Target, a tetratricopeptide repeat protein (possibly a single domain) from an unclassified Pseudoalteromonas: MSQAQSADDTLLSAKLHNLLGRANKKNNNINESLEHFLQSSVYYSKLNDSRNQIKASINYINILLEEKRYDELTTRIETLLPTTLVYGDDFFIAQVLLTKGDSFYEQKKYNNANAQYTSALKYLVDEDELIQRQLDETYKKLAQSYKRLKNREQTAHFYTKALEVYSNLGDLKLMARTLNTLAEAHRYLDNLVLALTPLAH

Starting binder, an 82-residue minibinder: LKEIKEKVEEFGETSEETKRVFNMIVETQERIEESGDGEEIKELEKEKRRLIKEFKRLWKKAIRIFEEIIKMVMEFEEEAKQ

The site is a largely helical, hydrophobic surface running from target R152 to A200, with a loop around Y166 and L169. Two binder helices lie against it, and every residue cited with a number of 82 or below belongs to the binder. All structures and binding effects here are computational predictions, with no experimental measurement behind them. Each design mutates the template, the best binder up to that point.

## Design 1

When F11->L/K56->T/I63->Y/I70->L is applied, binding is predicted to weaken sharply. On helix 1, F11 spans target L182, A185, H186 and L189, whereas leucine reaches only H186. On helix 2, T56 lets go of target L169, Y63 gains a hydrogen bond to E164, and L70 still meets A156. Lost ring coverage is a plausible cause, though it is not tested alone.

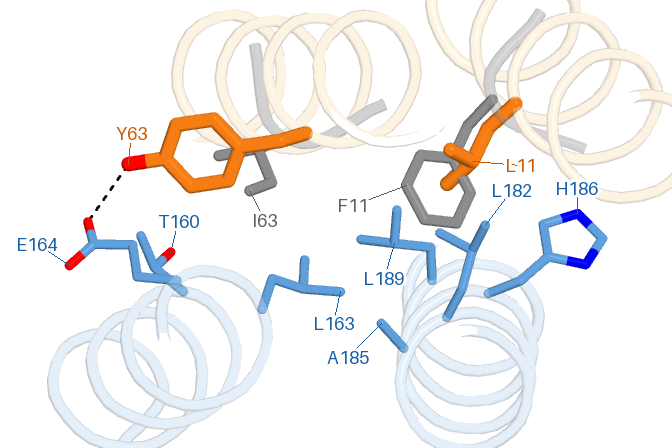
F11->L and I63->Y near target T160, L163, E164, L182 and H186, with old side chains gray, new ones orange and target residues blue. Throughout, dashed lines are the polar contacts of just the one model drawn; a bond that most other predictions lack is treated as absent in the text.

## Design 2

The predicted effect of F11->N/I52->S/F66->V/F76->L is that binding gets much weaker. No reliable complex emerges, so the new contacts are unknown. The mutations remove the binder rings that cover the target's L182–L189 patch, the Y159 region and the L196–A200 end, and put a small polar residue opposite M175. Together they probably strip away too much hydrophobic surface.

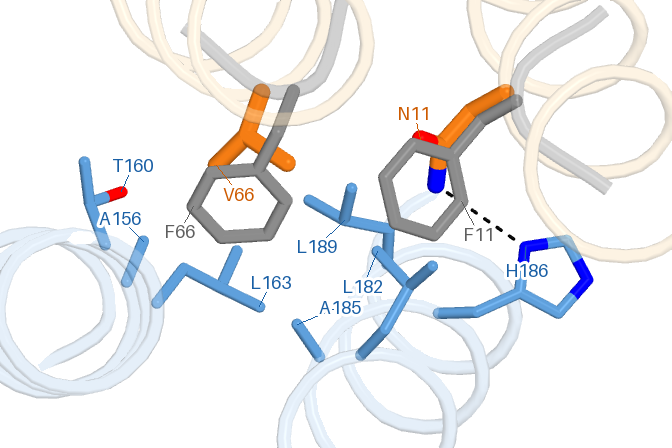
F66->V and F11->N with target A156, L163, L182, H186 and L189.

## Design 3

With K5->N/K19->V, the binder likely ranks alongside the template. The shorter N5 only grazes target V193, while V19 keeps the contact with L179. Neither helix 1 lysine appears to depend on its charge, and the starting binder remains the template.

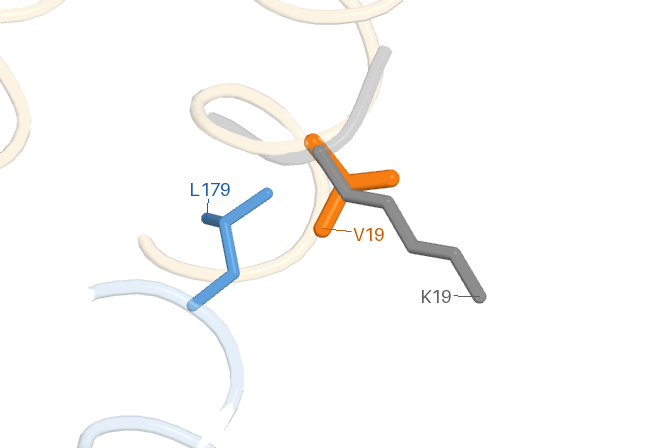
K19->V beside target L179.

## Design 4

The W59->K mutant is expected to bind the target more avidly than the template. The helix 2 tryptophan lies against target L163, L169 and T178 and hydrogen-bonds to the L163 backbone. Lysine keeps that bond and the T178 contact, and adds a bond to the Y166 backbone. A flexible chain ending in an amine seems better suited than a rigid ring to the backbone carbonyls at this loop. The design becomes the template.

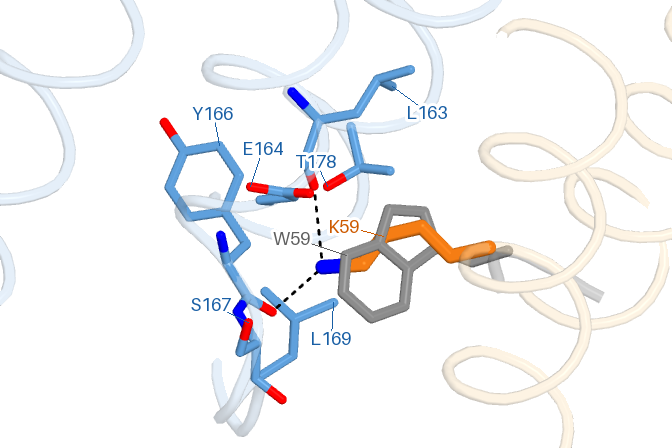
W59->K among target L163, Y166, L169 and T178.

## Design 5

When F11->L/F66->Y is applied, the modelled hold on the target loosens greatly. L11 again touches only target H186. On helix 2, Y66 retains Y159, A185 and L189 but loses A156 and Y188, and helix 1 gives up further contacts with L179, L182 and L189. Both positions face A185 and L189 in the template, so either mutation could disturb this shared patch.

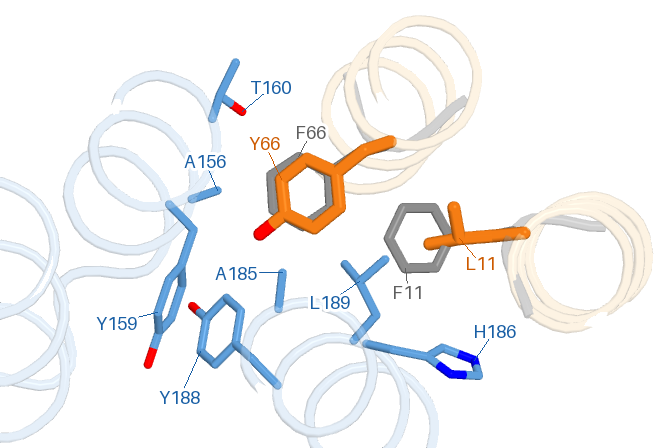
F66->Y and F11->L around target Y159, A185, H186, Y188 and L189.

## Design 6

The expected effect of F55->E/E67->K is a large drop in binding. The complex cannot be placed with confidence. In the template, F55 sits among target L169, M175, T178 and L179, where burying a carboxylate would be costly. That penalty may outweigh any relief from reversing the charge of binder E67 near target E164.

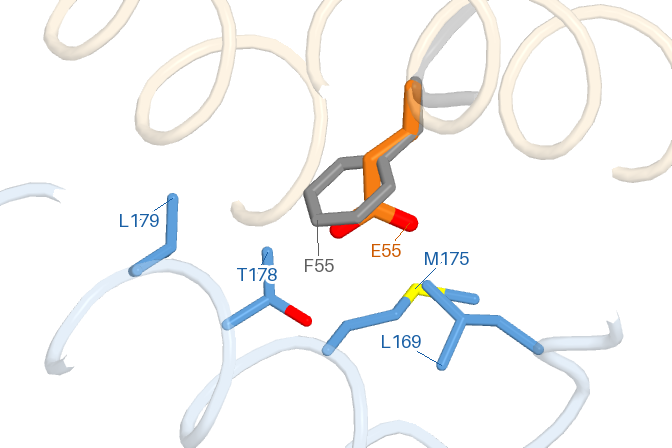
F55->E laid onto the template's pose, with target L169, M175, T178 and L179.

## Design 7

With K19->R/V26->I, predicted binding is about level with the template. R19 still meets target L179, and I26 still meets L172. These conservative helix 1 substitutions reach no new partners and are not carried forward.

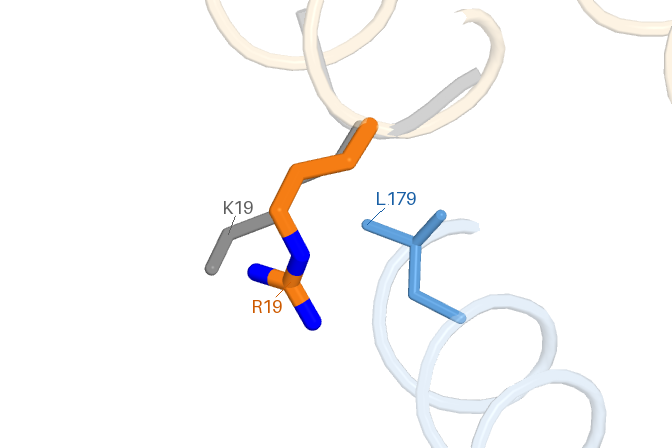
K19->R next to target L179.

## Design 8

The K19->Q/E77->D mutant is predicted to bind much as the template does, and the template stays. Q19 preserves the contact with target L179. Near the end of helix 2, D77 keeps the salt bridge to target R152 but no longer touches L196, suggesting that charge matters more than length here.

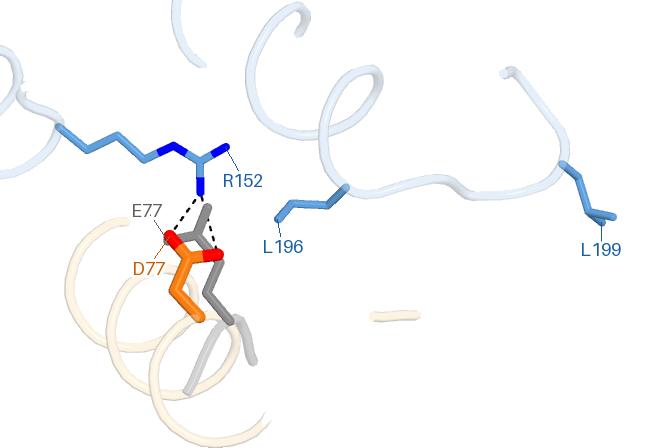
E77->D with target R152, L196 and L199.

## Design 9

When I4->R/F11->S/K19->M/E67->I is applied, computed binding falls steeply. S11 hydrogen-bonds to target H186 but abandons L182, A185 and L189. R4 makes no lasting contact, M19 stays on L179, and I67 just brushes T160. The pattern again implicates the loss of F11, whose broad nonpolar face a hydroxyl is unlikely to replace.

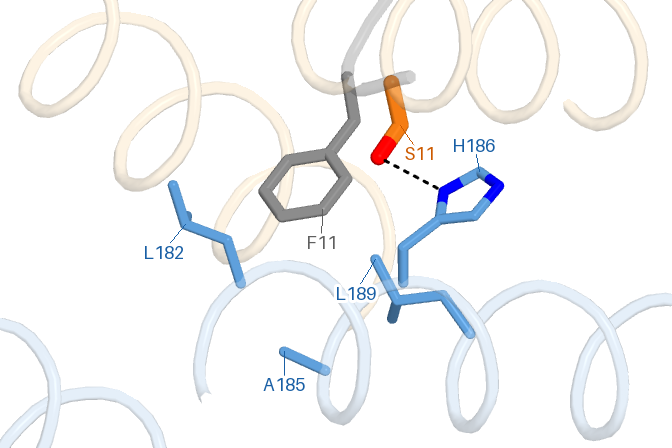
F11->S facing target L182, A185, H186 and L189.

## Design 10

The predicted effect of L1->M/M74->D is that binding gets stronger. At the binder's N-terminus, M1 trades target A200 for V193 while keeping L196 and T197. On helix 2, M74 has no persistent partner, but D74 forms a salt bridge with target R152, which also pairs with binder E77. The added charge pair is an attractive explanation, although M1 may contribute. Both mutations enter the template.

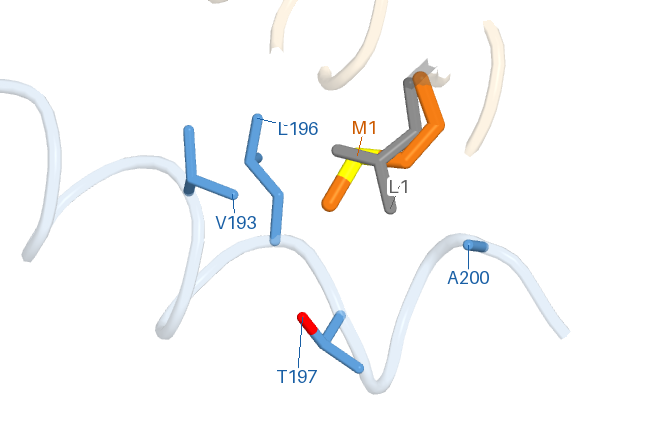
L1->M beside target V193, L196, T197 and A200.

## Design 11

With T18->I, the binder likely ranks level with the template. Isoleucine keeps the contact with target L182 but loses L179. Extra hydrophobicity at this helix 1 position brings no evident gain by itself, and the template is unchanged.

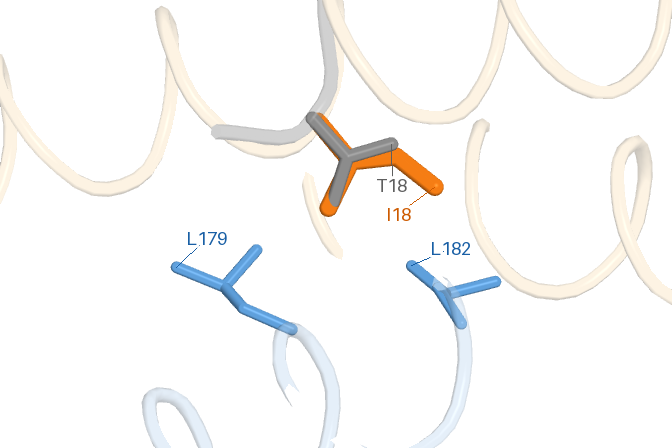
T18->I near target L179 and L182.

## Design 12

The N23->D/Q29->H mutant is expected to bind about as avidly as the template. Position 23 stays clear of the target as either residue. H29 rests against target L172, which Q29 does not consistently reach in this template. The added contact at the edge of the site appears to count for little, and the pair is not retained.

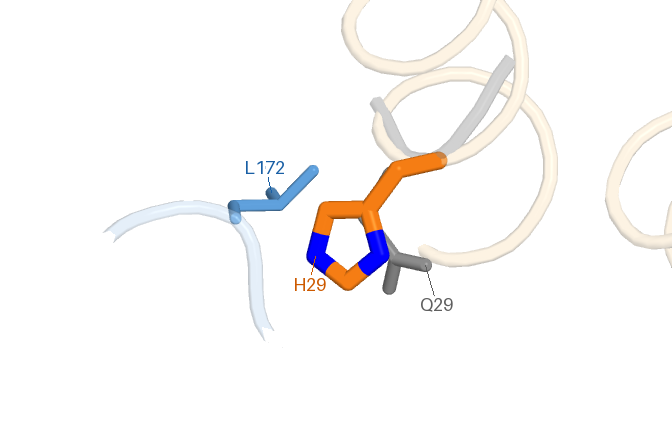
Q29->H beside target L172.

## Design 13

When I4->L/I25->P/K48->M/F66->Y is applied, binding is predicted to weaken markedly. L4 touches target V193, P25 skims L172, and M48 has no regular partner. Y66 hydrogen-bonds to the target A156 backbone and gains T160, but loses Y188. Proline lacks the amide hydrogen that helix 1 needs and may distort it, so the decline cannot be assigned to tyrosine alone.

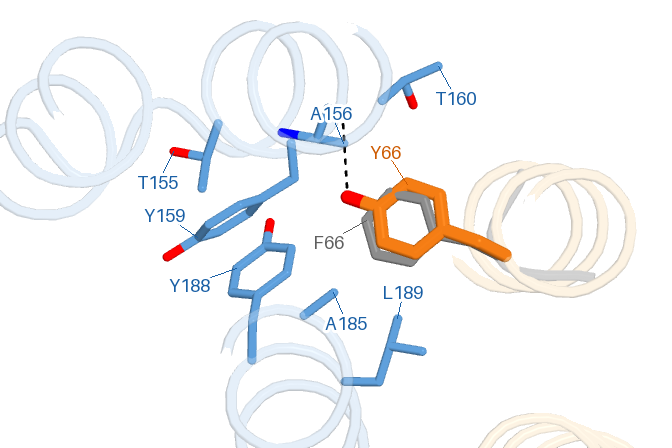
F66->Y among target A156, Y159, T160, A185, Y188 and L189.

## Design 14

The predicted effect of V8->Q/E77->W is that binding gets weaker. On helix 1, Q8 exchanges a nonpolar contact with target L189 for one with V193 and a hydrogen bond to D190. W77 lies against target R152, L196 and L199 but cannot form the salt bridge, and binder I70 and V73 lose R152 as well. The new contacts apparently fail to repay these losses.

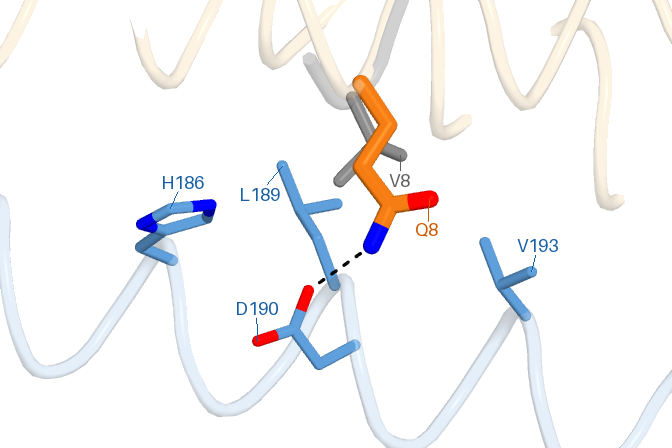
V8->Q with target H186, L189, D190 and V193.

## Design 15

With T18->I/Q29->H/K48->E/I69->T, the binder likely ranks above the template. I18 meets target L182 and H29 meets L172, as in earlier designs where neither brought a predicted gain. E48 loses the faint contact of K48 with target G170. T69 stays on L189, which binder I70 now also reaches. These small shifts do not explain the improvement or single out one mutation, and all four enter the template.

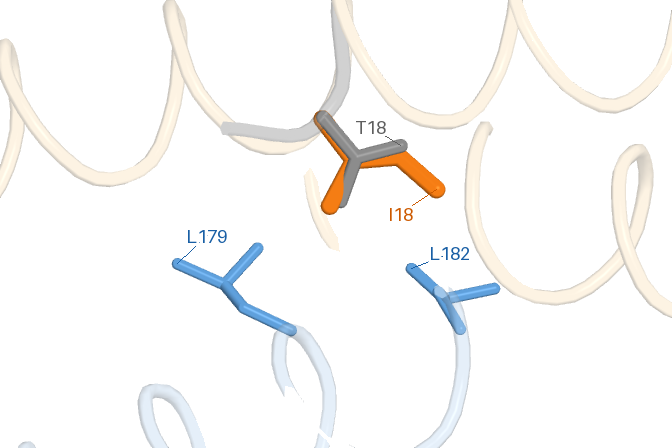
T18->I alongside target L179 and L182.

## Design 16

The S15->Y/F22->I mutant is predicted to bind less avidly than the template. Y15 extends beyond target L182 to L179 and A183. Further along helix 1, however, I22 keeps only M175 and L179, losing the ring's contacts with L172 and A176. Binder K59 also loses its bond to the target V165 backbone. The smaller residue at 22 may leave this patch underfilled.

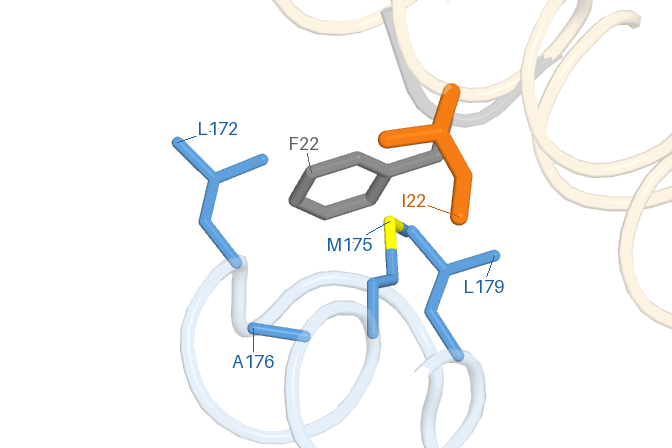
F22->I facing target L172, M175, A176 and L179.

## Design 17

When F22->V/V73->Y is applied, binding is expected to weaken. V22 loses target L172 and A176 just as I22 does, while Y73 on helix 2 adds L192 to its contacts with R152 and L196. Since both designs that shrink F22 are predicted to suffer despite different accompanying mutations, the missing ring is the likelier cause.

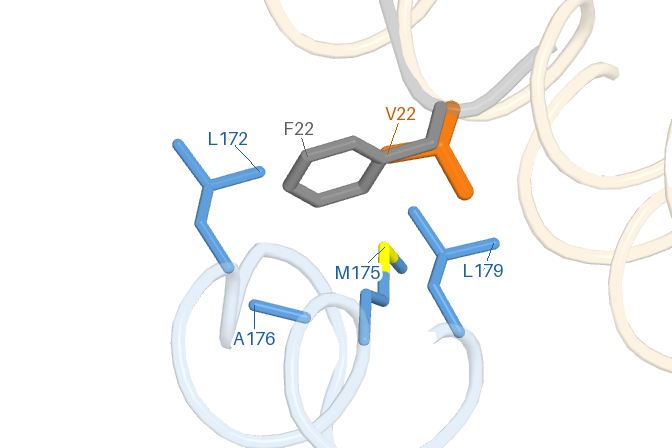
F22->V facing target L172, M175, A176 and L179.

## Final binder and target preferences

Design 15 is the best overall. It carries L1->M/T18->I/Q29->H/K48->E/W59->K/I69->T/M74->D and is predicted to bind far better than the starting binder, with a confidently modelled interface.

Final sequence: MKEIKEKVEEFGETSEEIKRVFNMIVETHERIEESGDGEEIKELEKEERRLIKEFKRLKKKAIRIFEETIKMVDEFEEEAKQ

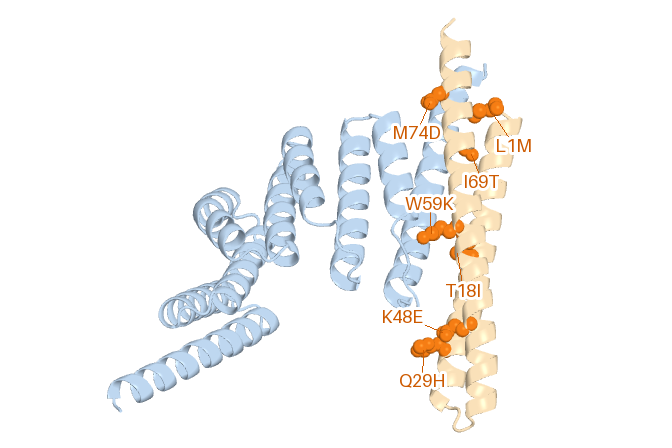
The final complex, with the target pale blue, the binder pale orange and side chains that differ from the start as orange spheres.

The predictions favor a hydrophobic core of binder phenylalanines: F11 over target L182, A185, H186 and L189; F22 over L172, M175, A176 and L179; F55 against M175 and T178; and F66 between A156, Y159, A185 and L189. Every design replacing one of them is predicted to bind less well, although each also carries other mutations.

Around that core, the predictions favor polar groups with specific partners. Lysine at binder position 59, the only gain traced to a single mutation, bonds to the target backbone at the L163–Y166 turn. Acidic residues at 74 and 77 pair with target R152, and either aspartate or glutamate serves at 77. Position 19 tolerates valine, arginine or glutamine, and methionine at 1 suits the nonpolar surface at target V193 and L196.

The predictions argue against smaller, polar or charged replacements for the core rings, tyrosine at 66, proline within helix 1, and exchanging the acid at 77 for bulk. In these models, a new hydrogen bond does not make up for lost hydrophobic coverage.